# Fitting a minibinder to a mixed surface on YbeY

How do we cover a patch of hydrophobic side chains when charges of both signs surround it? Nonpolar groups benefit from burial, while charged ones need water or a partner. That is our problem on the endoribonuclease YbeY from Candidatus Uhrbacteria bacterium, at a site built from a helix, several strands and their loops.

Here is the target sequence: MIRPQINQALVPAPSRIALPWLKRLLRAIEKRLRLRGIWTLSIAFVDHRTMRRLNLTYRDRGRVTDILSFAGVGDGQSLGELVLAWPYVRDEAKRNKKSLKEELALLLIHGVLHLVGYDHETARDASKMLPLQEKILQDFLKR

And here is our starting minibinder, 64 residues long: SDEEILERLAEEAKEIADELVNRFGMPRESAERVARQAYIYQAGKRGITDKERIDEMFEKVMAR

A model of the two together, with the target as the first chain:
Amino acid sequence: MIRPQINQALVPAPSRIALPWLKRLLRAIEKRLRLRGIWTLSIAFVDHRTMRRLNLTYRDRGRVTDILSFAGVGDGQSLGELVLAWPYVRDEAKRNKKSLKEELALLLIHGVLHLVGYDHETARDASKMLPLQEKILQDFLKR
Amino acid sequence: SDEEILERLAEEAKEIADELVNRFGMPRESAERVARQAYIYQAGKRGITDKERIDEMFEKVMAR
């Protein structure tokens, strides 16, 4: 079970993630991954400048992205940290003509898969991660 | 020296951690984990890979 802690003060109130929605998404991930134990997860929305600074000091395989993942260090029940650039997420949802919640669901699934050790850097790694990511998203969207 | 480099990198990491806590409300423990990973990455880029030296300097600077 993943116990989330989320800081989204930067996000306008109407656009904030409801805790029940987030827990339902995390349960879909846990079920597909058969994740055991109790894990904490920190989620924070930051501005574009802070995301850029993090990208300059920590490279997630050469991409400036709307989400960065920082895996837990194996000393307890921390799954790790996800940092999202709110302006980028907002703008990508608009650009792709997708709901904000659908964009967030995809990003959070992607981030959690990274935290548990999936990668998409090579074609072989991507052949494992991307189908799983899509299955979880479809499970979640179906209800 | 490696120590001077590590100290500068750890000071930058502390600034990042403080910003994450103060501006975005990230728990201190989480902010320090984020900053540590950035610090380790930067140390590695400069050929510094001695885990004990890296960890010792990080802890020293974070305690300031």
């Amino acid at each position: 079970m993943i116990r989330p802690q989320i800081n989204q003060a930067l996000v306008p109130a109407p656009s904030r993630i409801a805790l029940p929605w987030l827990k339902r998404l995390l349960r879909a991930i846990e079920k597909r991954l058969r994740l055991r134990g109790i894990w904490t997860l920190s989620i924070a929305f930051v501005d574009h400048r802070t995301m850029r600074r993090l990208n300059l000091t920590y490279r997630d395989r050469g991409r400036v992205t709307d989400i960065l993942s920082f895996a837990g260090v194996g000393d307890g029940q921390s799954l790790g940290e996800l940092v999202l650039a709110w302006p980028y997420v907002r703008d990508e949802a608009k650009r792709n003509k997708k709901s904000l919640k659908e964009e967030l669901a995809l990003l959070l699934i992607h981030g959690v898969l990274h935290l548990v050790g999936y990668d998409h850097e090579t074609a072989r790694d991507a052949s494992k991660m991307l189908p799983l990511q899509e299955k979880i998203l479809q499970d979640f969207l179906k209800r | 020296s490696d120590e001077e480099i590590l100290e500068r990198l750890a000071e930058e990491a502390k600034e990042i951690a403080d910003e994450l806590v103060n501006r975005f409300g990230m728990p201190r423990e989480s902010a320090e984990r984020v900053a540590r990973q950035a610090y380790i990455y930067q140390a590695g880029k400069r050929g510094i890979t001695d885990k004990e030296r890296i960890d010792e300097m990080f802890e020293k600077v974070m305690a300031r």

Every structure and binding effect I describe is computed, not measured. In each round we mutate the best binder so far, which I call the parent.

## 1. Y41E

The predicted binding outlook for Y41E is likely neutral, so we keep the parent. On the binder's second helix, tyrosine rests against target Y58 and R59, whereas glutamate finds no lasting partner. Binder E12 gains a salt bridge to target R53, which may offset the lost packing.

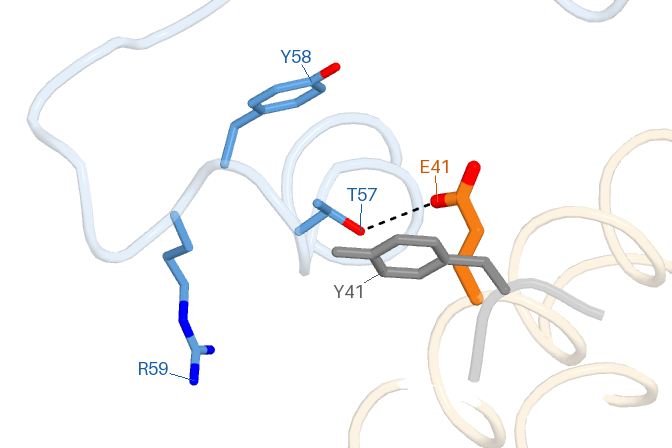
Y41E beside target T57, Y58 and R59, with the old side chain gray, the new one orange and target residues blue. In every panel, a dashed line is a polar contact in that particular model; the description keeps to bonds found in a majority of the models.

## 2. Q37H

My guess from the prediction is that Q37H strengthens binding, and we carry it forward. Glutamine, on the second helix, touches target F70 and hydrogen-bonds to the backbone of target A71. Histidine keeps both interactions and adds packing against target Y58 and A71. Its flat, polar ring plausibly suits a spot offering both aromatic neighbors and exposed backbone.

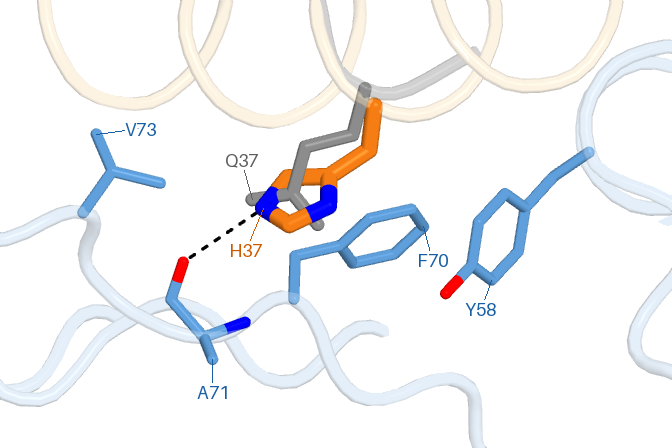
Q37H among target Y58, F70, A71 and V73.

## 3. V34I/A38T/Y41W

With V34I/A38T/Y41W in place, the binder is predicted to outbind the parent, and replaces it. These second-helix positions keep their target partners: F70 and E81 for residue 34, T57 for residue 38, and Y58 and R59 for residue 41, where tryptophan also reaches target D60. Larger side chains may fill the interface better, but we cannot credit any one mutation.

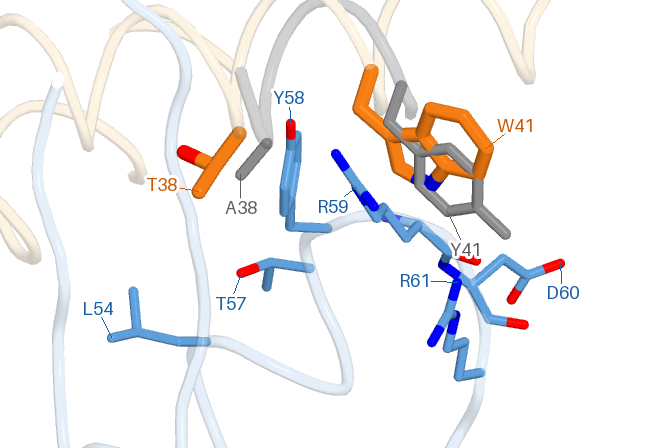
Y41W and A38T with target L54, T57, Y58, R59 and D60.

## 4. I34R

For I34R, the computed outlook is strongly negative, and the parent stands. Isoleucine lies against target F70 and E81; with arginine, the binder can no longer be placed reliably. You might expect a salt bridge to that glutamate, but burying a long, charged side chain probably costs too much.

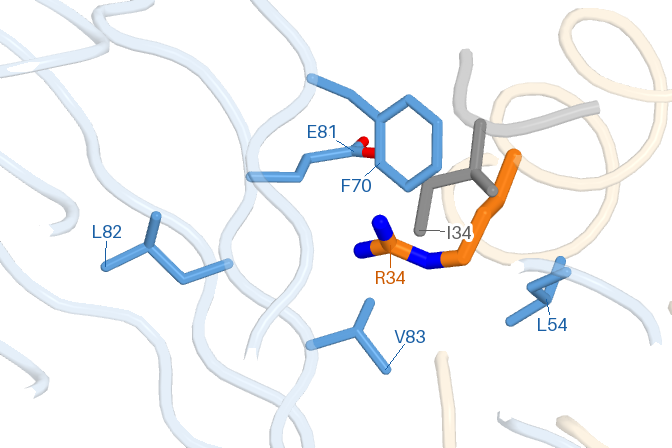
I34R near target L54, F70, E81 and V83.

## 5. R33K

I expect R33K to leave binding about unchanged, so arginine stays. On the second helix, lysine still leans on target E81 but loses arginine's salt bridge to it. Either that bridge contributes little, or new packing elsewhere, including binder T38 against target Y58, compensates.

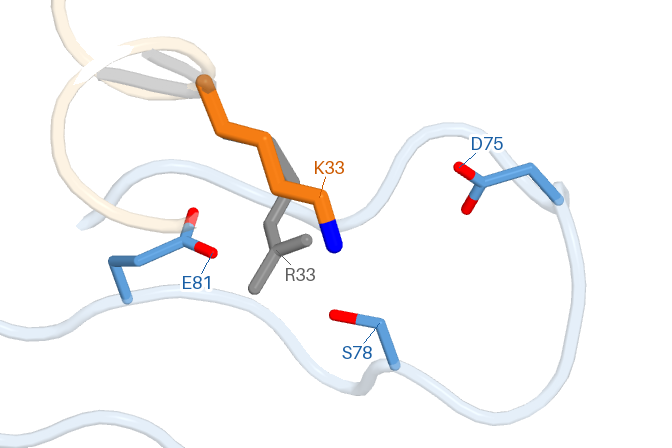
R33K with target D75, S78 and E81.

## 6. E12N

Carrying E12N, the modelled binder appears to match the parent, which we retain. Glutamate and asparagine alike only graze target R53 from the first helix, so this charge seems to matter little.

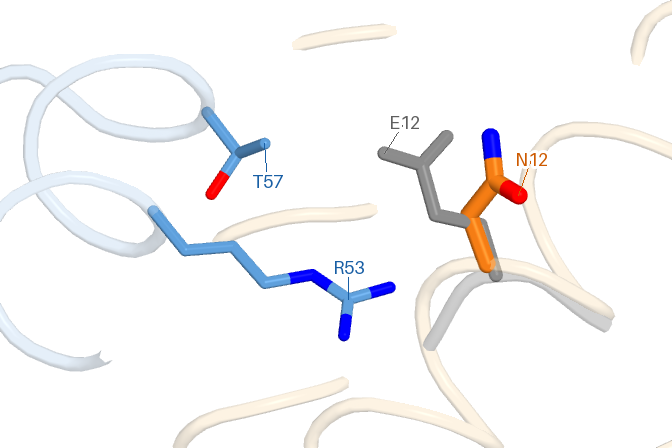
E12N near target R53 and T57.

## 7. S30D

The binding forecast for S30D is likely negative, and we keep serine. This second-helix residue sits against target E81. Aspartate gains a hydrogen bond to target S42, but brings its negative charge close to that glutamate, and binder P27 loses contact with target Q5. Repulsion may outweigh the new bond.

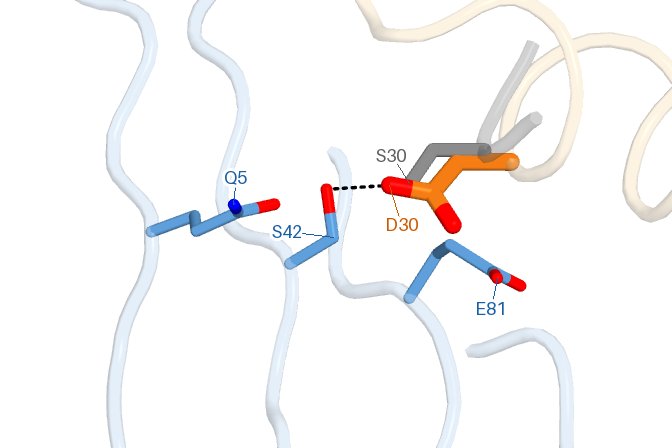
S30D with target Q5, S42 and E81.

## 8. I16L/E19D/R23L

My reading of the prediction is that I16L/E19D/R23L weakens binding, so we leave these first-helix mutations behind. Binder L16 adds contact with target L54. Binder D19 keeps the salt bridge to target R53 but drops the hydrogen bond to target T50, while L23 gives up arginine's links to target D47 and T50. Binder E15 also loses its salt bridge. The thinner polar network is a plausible cause, though no mutation is isolated.

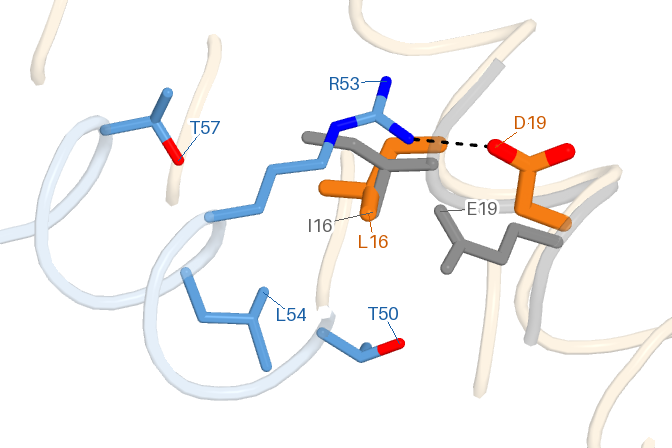
I16L and E19D beside target T50, R53, L54 and T57.

## 9. T38N

With T38N, the binder is predicted to fall far short of the parent, so threonine stays. Asparagine trades packing against target T57 for a hydrogen bond to it. Elsewhere, binder R23 and H37 lose their hydrogen bonds to target T50 and A71, and binder W41 leaves target Y58. I infer that the amide fits poorly and unsettles the wider interface.

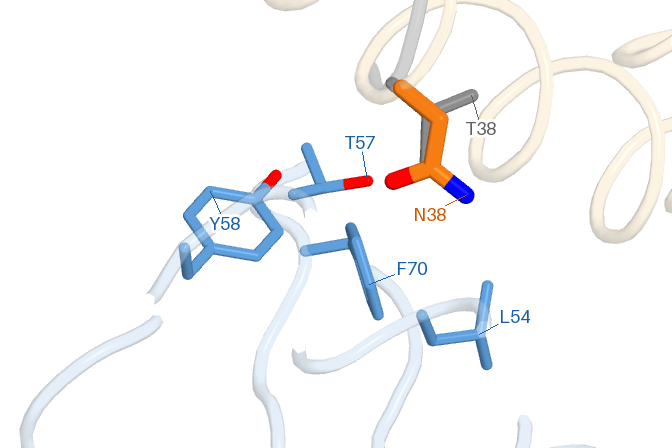
T38N among target L54, T57, Y58 and F70.

## 10. G25S/T38Q/W41E

The modelled outlook for G25S/T38Q/W41E is strongly negative, and we discard it. In the binder's loop, serine skims target N7 as glycine does. Binder Q38 leaves target T57 and merely brushes target R53 and L54, while E41 loses tryptophan's contacts with target Y58, R59 and D60. Lost packing probably hurts, but we cannot apportion the damage.

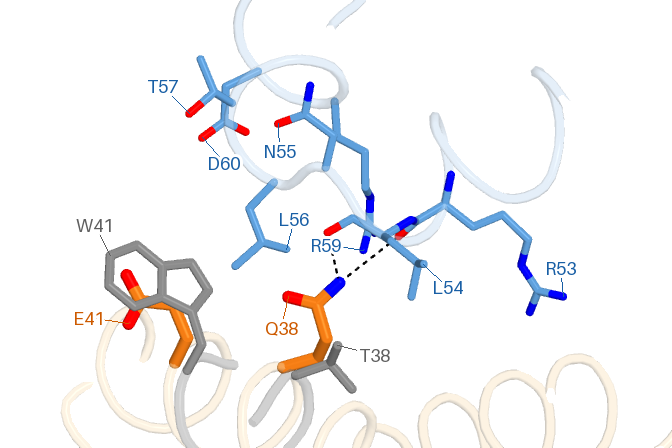
W41E and T38Q with target R53, L54, T57, R59 and D60.

## 11. L20Q

My expectation is that L20Q greatly weakens binding, so leucine remains. It hardly reaches target V46 and T50 from the first helix, yet glutamine leaves the complex without a dependable arrangement. Such faint contacts don't explain the result; perhaps leucine supports the binder's own hydrophobic core.

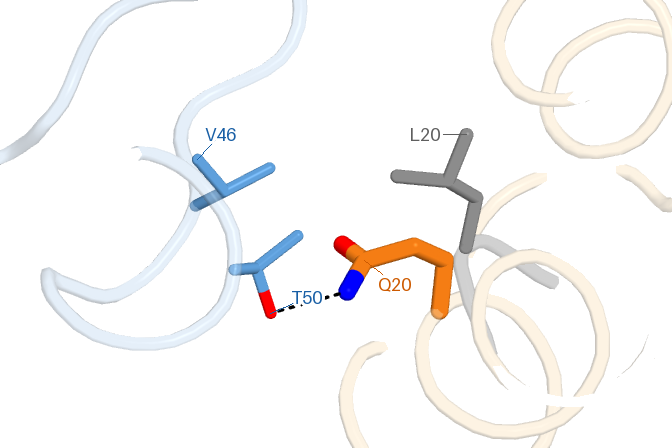
L20Q near target V46 and T50.

## 12. I34V/T38N/W41Y

With I34V/T38N/W41Y, the computed binder appears to trail the parent badly, and we drop it. Valine keeps isoleucine's partners and adds target L54, asparagine touches and hydrogen-bonds to target T57, and tyrosine shifts onto target L56 and T57. Binder R23 and H37 lose the same hydrogen bonds as in round 9, suggesting that T38N could account for much of the decline.

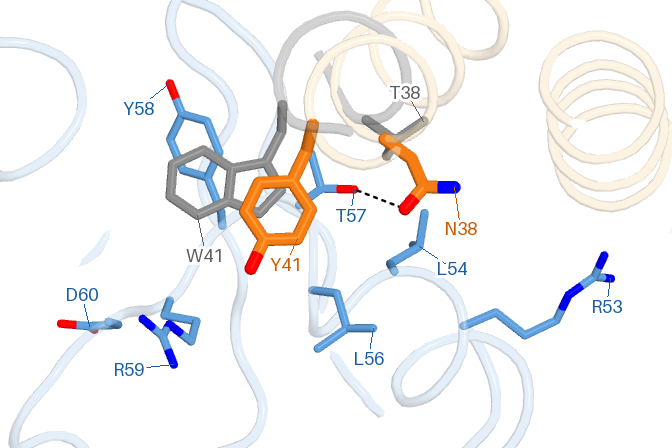
W41Y and T38N beside target L54, L56, T57, Y58 and R59.

## 13. P27M

The predicted outlook for P27M is likely positive, giving us a new parent. In the loop between the binder's first two helices, methionine meets target Q5 just as proline does. Elsewhere, binder E19 gains a salt bridge to target R49, and binder T38 reaches target Y58. The local contact explains little, but a more flexible loop may let both helices settle better.

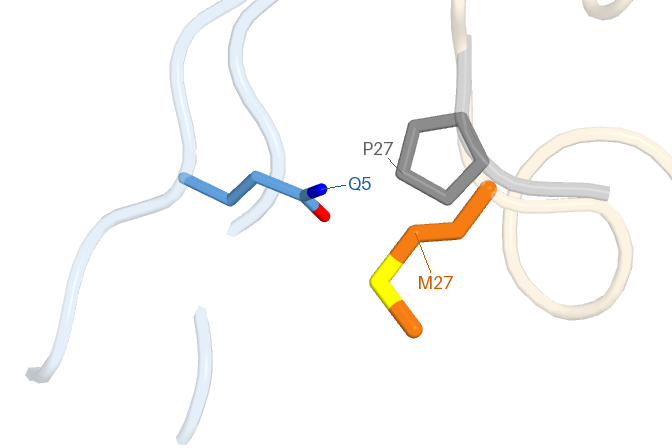
P27M beside target Q5.

## 14. E15D/I34M/W41L

My guess, going by the computation, is that E15D/I34M/W41L sharply weakens binding, so the parent holds. On the first helix, aspartate preserves the salt bridge to target R53. Methionine adds target L54 and V83 to isoleucine's partners, but leucine loses tryptophan's hold on target Y58 and R59. Whichever mutations are responsible, extra contacts in one place do not guarantee a better design.

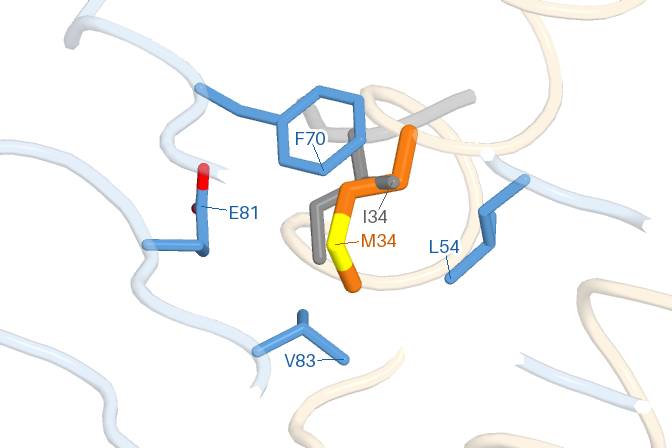
I34M among target L54, F70, E81 and V83.

## 15. I16L/H37Q/W41Y

With I16L/H37Q/W41Y in place, the binder is expected to underperform the parent, which stays. Leucine again adds target L54, and binder E15 again loses its bridge to target R53. Glutamine and tyrosine, both starting residues, keep their positions' contacts, adding a hydrogen bond to target Y58 and packing against target T57, respectively. The lost bridge or reduced ring surface may matter, but the contacts don't settle it.

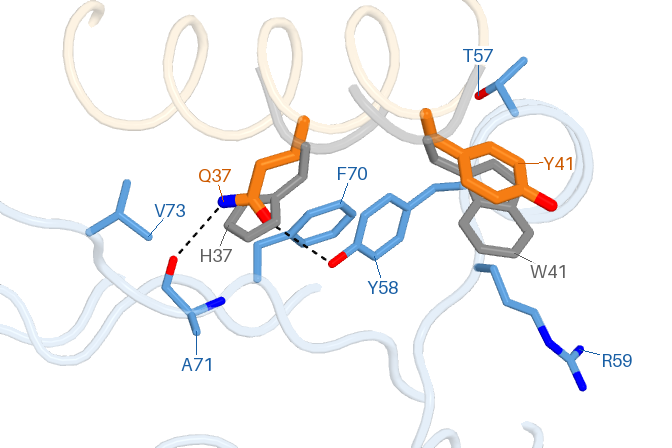
H37Q and W41Y with target T57, Y58, R59, F70 and A71.

## 16. F24M

For F24M, the computed binding outlook is likely negative, and we keep phenylalanine. From the first helix, its ring covers target V46, D47 and T50. Methionine retains these, reaches target L10 and adds a backbone hydrogen bond to target N7. Those gains don't explain a decline; a rigid ring may simply fit better than a flexible chain.

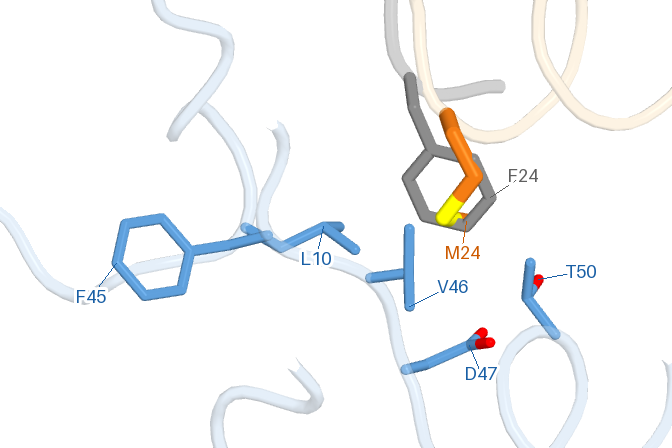
F24M near target L10, V46, D47 and T50.

## What this target asks of a binder

Our best design comes from round 13, carries P27M/V34I/Q37H/A38T/Y41W, and is predicted to bind far better than the start, with a confidently modelled interface.

Here is its sequence: SDEEILERLAEEAKEIADELVNRFGMMRESAERIARHTYIWQAGKRGITDKERIDEMFEKVMAR

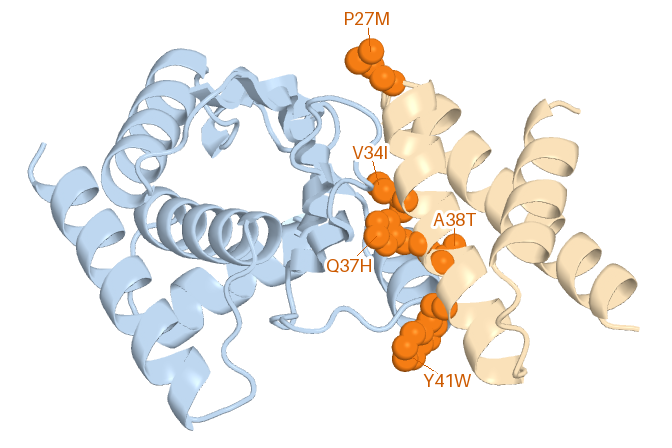
The whole final complex, with the target pale blue, the binder pale orange and side chains that differ from the start as orange spheres.

On the binder's second helix, the predictions favor a hydrophobic I34 against target F70, a compact T38 against target T57, and a broad W41 over target Y58 and R59, though these three arrive as a group. Binder H37 supplies a ring that both packs and hydrogen-bonds, and methionine is preferred to proline at loop position 27.

On the first helix, they favor nonpolar L20 and aromatic F24, alongside complementary charges: binder E15 and E19 facing target R53, and binder R23 facing target D47.

They discourage arginine at binder position 34, an acid at 30, and amides at 20 or 38. On this surface, a new hydrogen bond is predicted to be a poor trade when it disturbs packing or brings like charges together.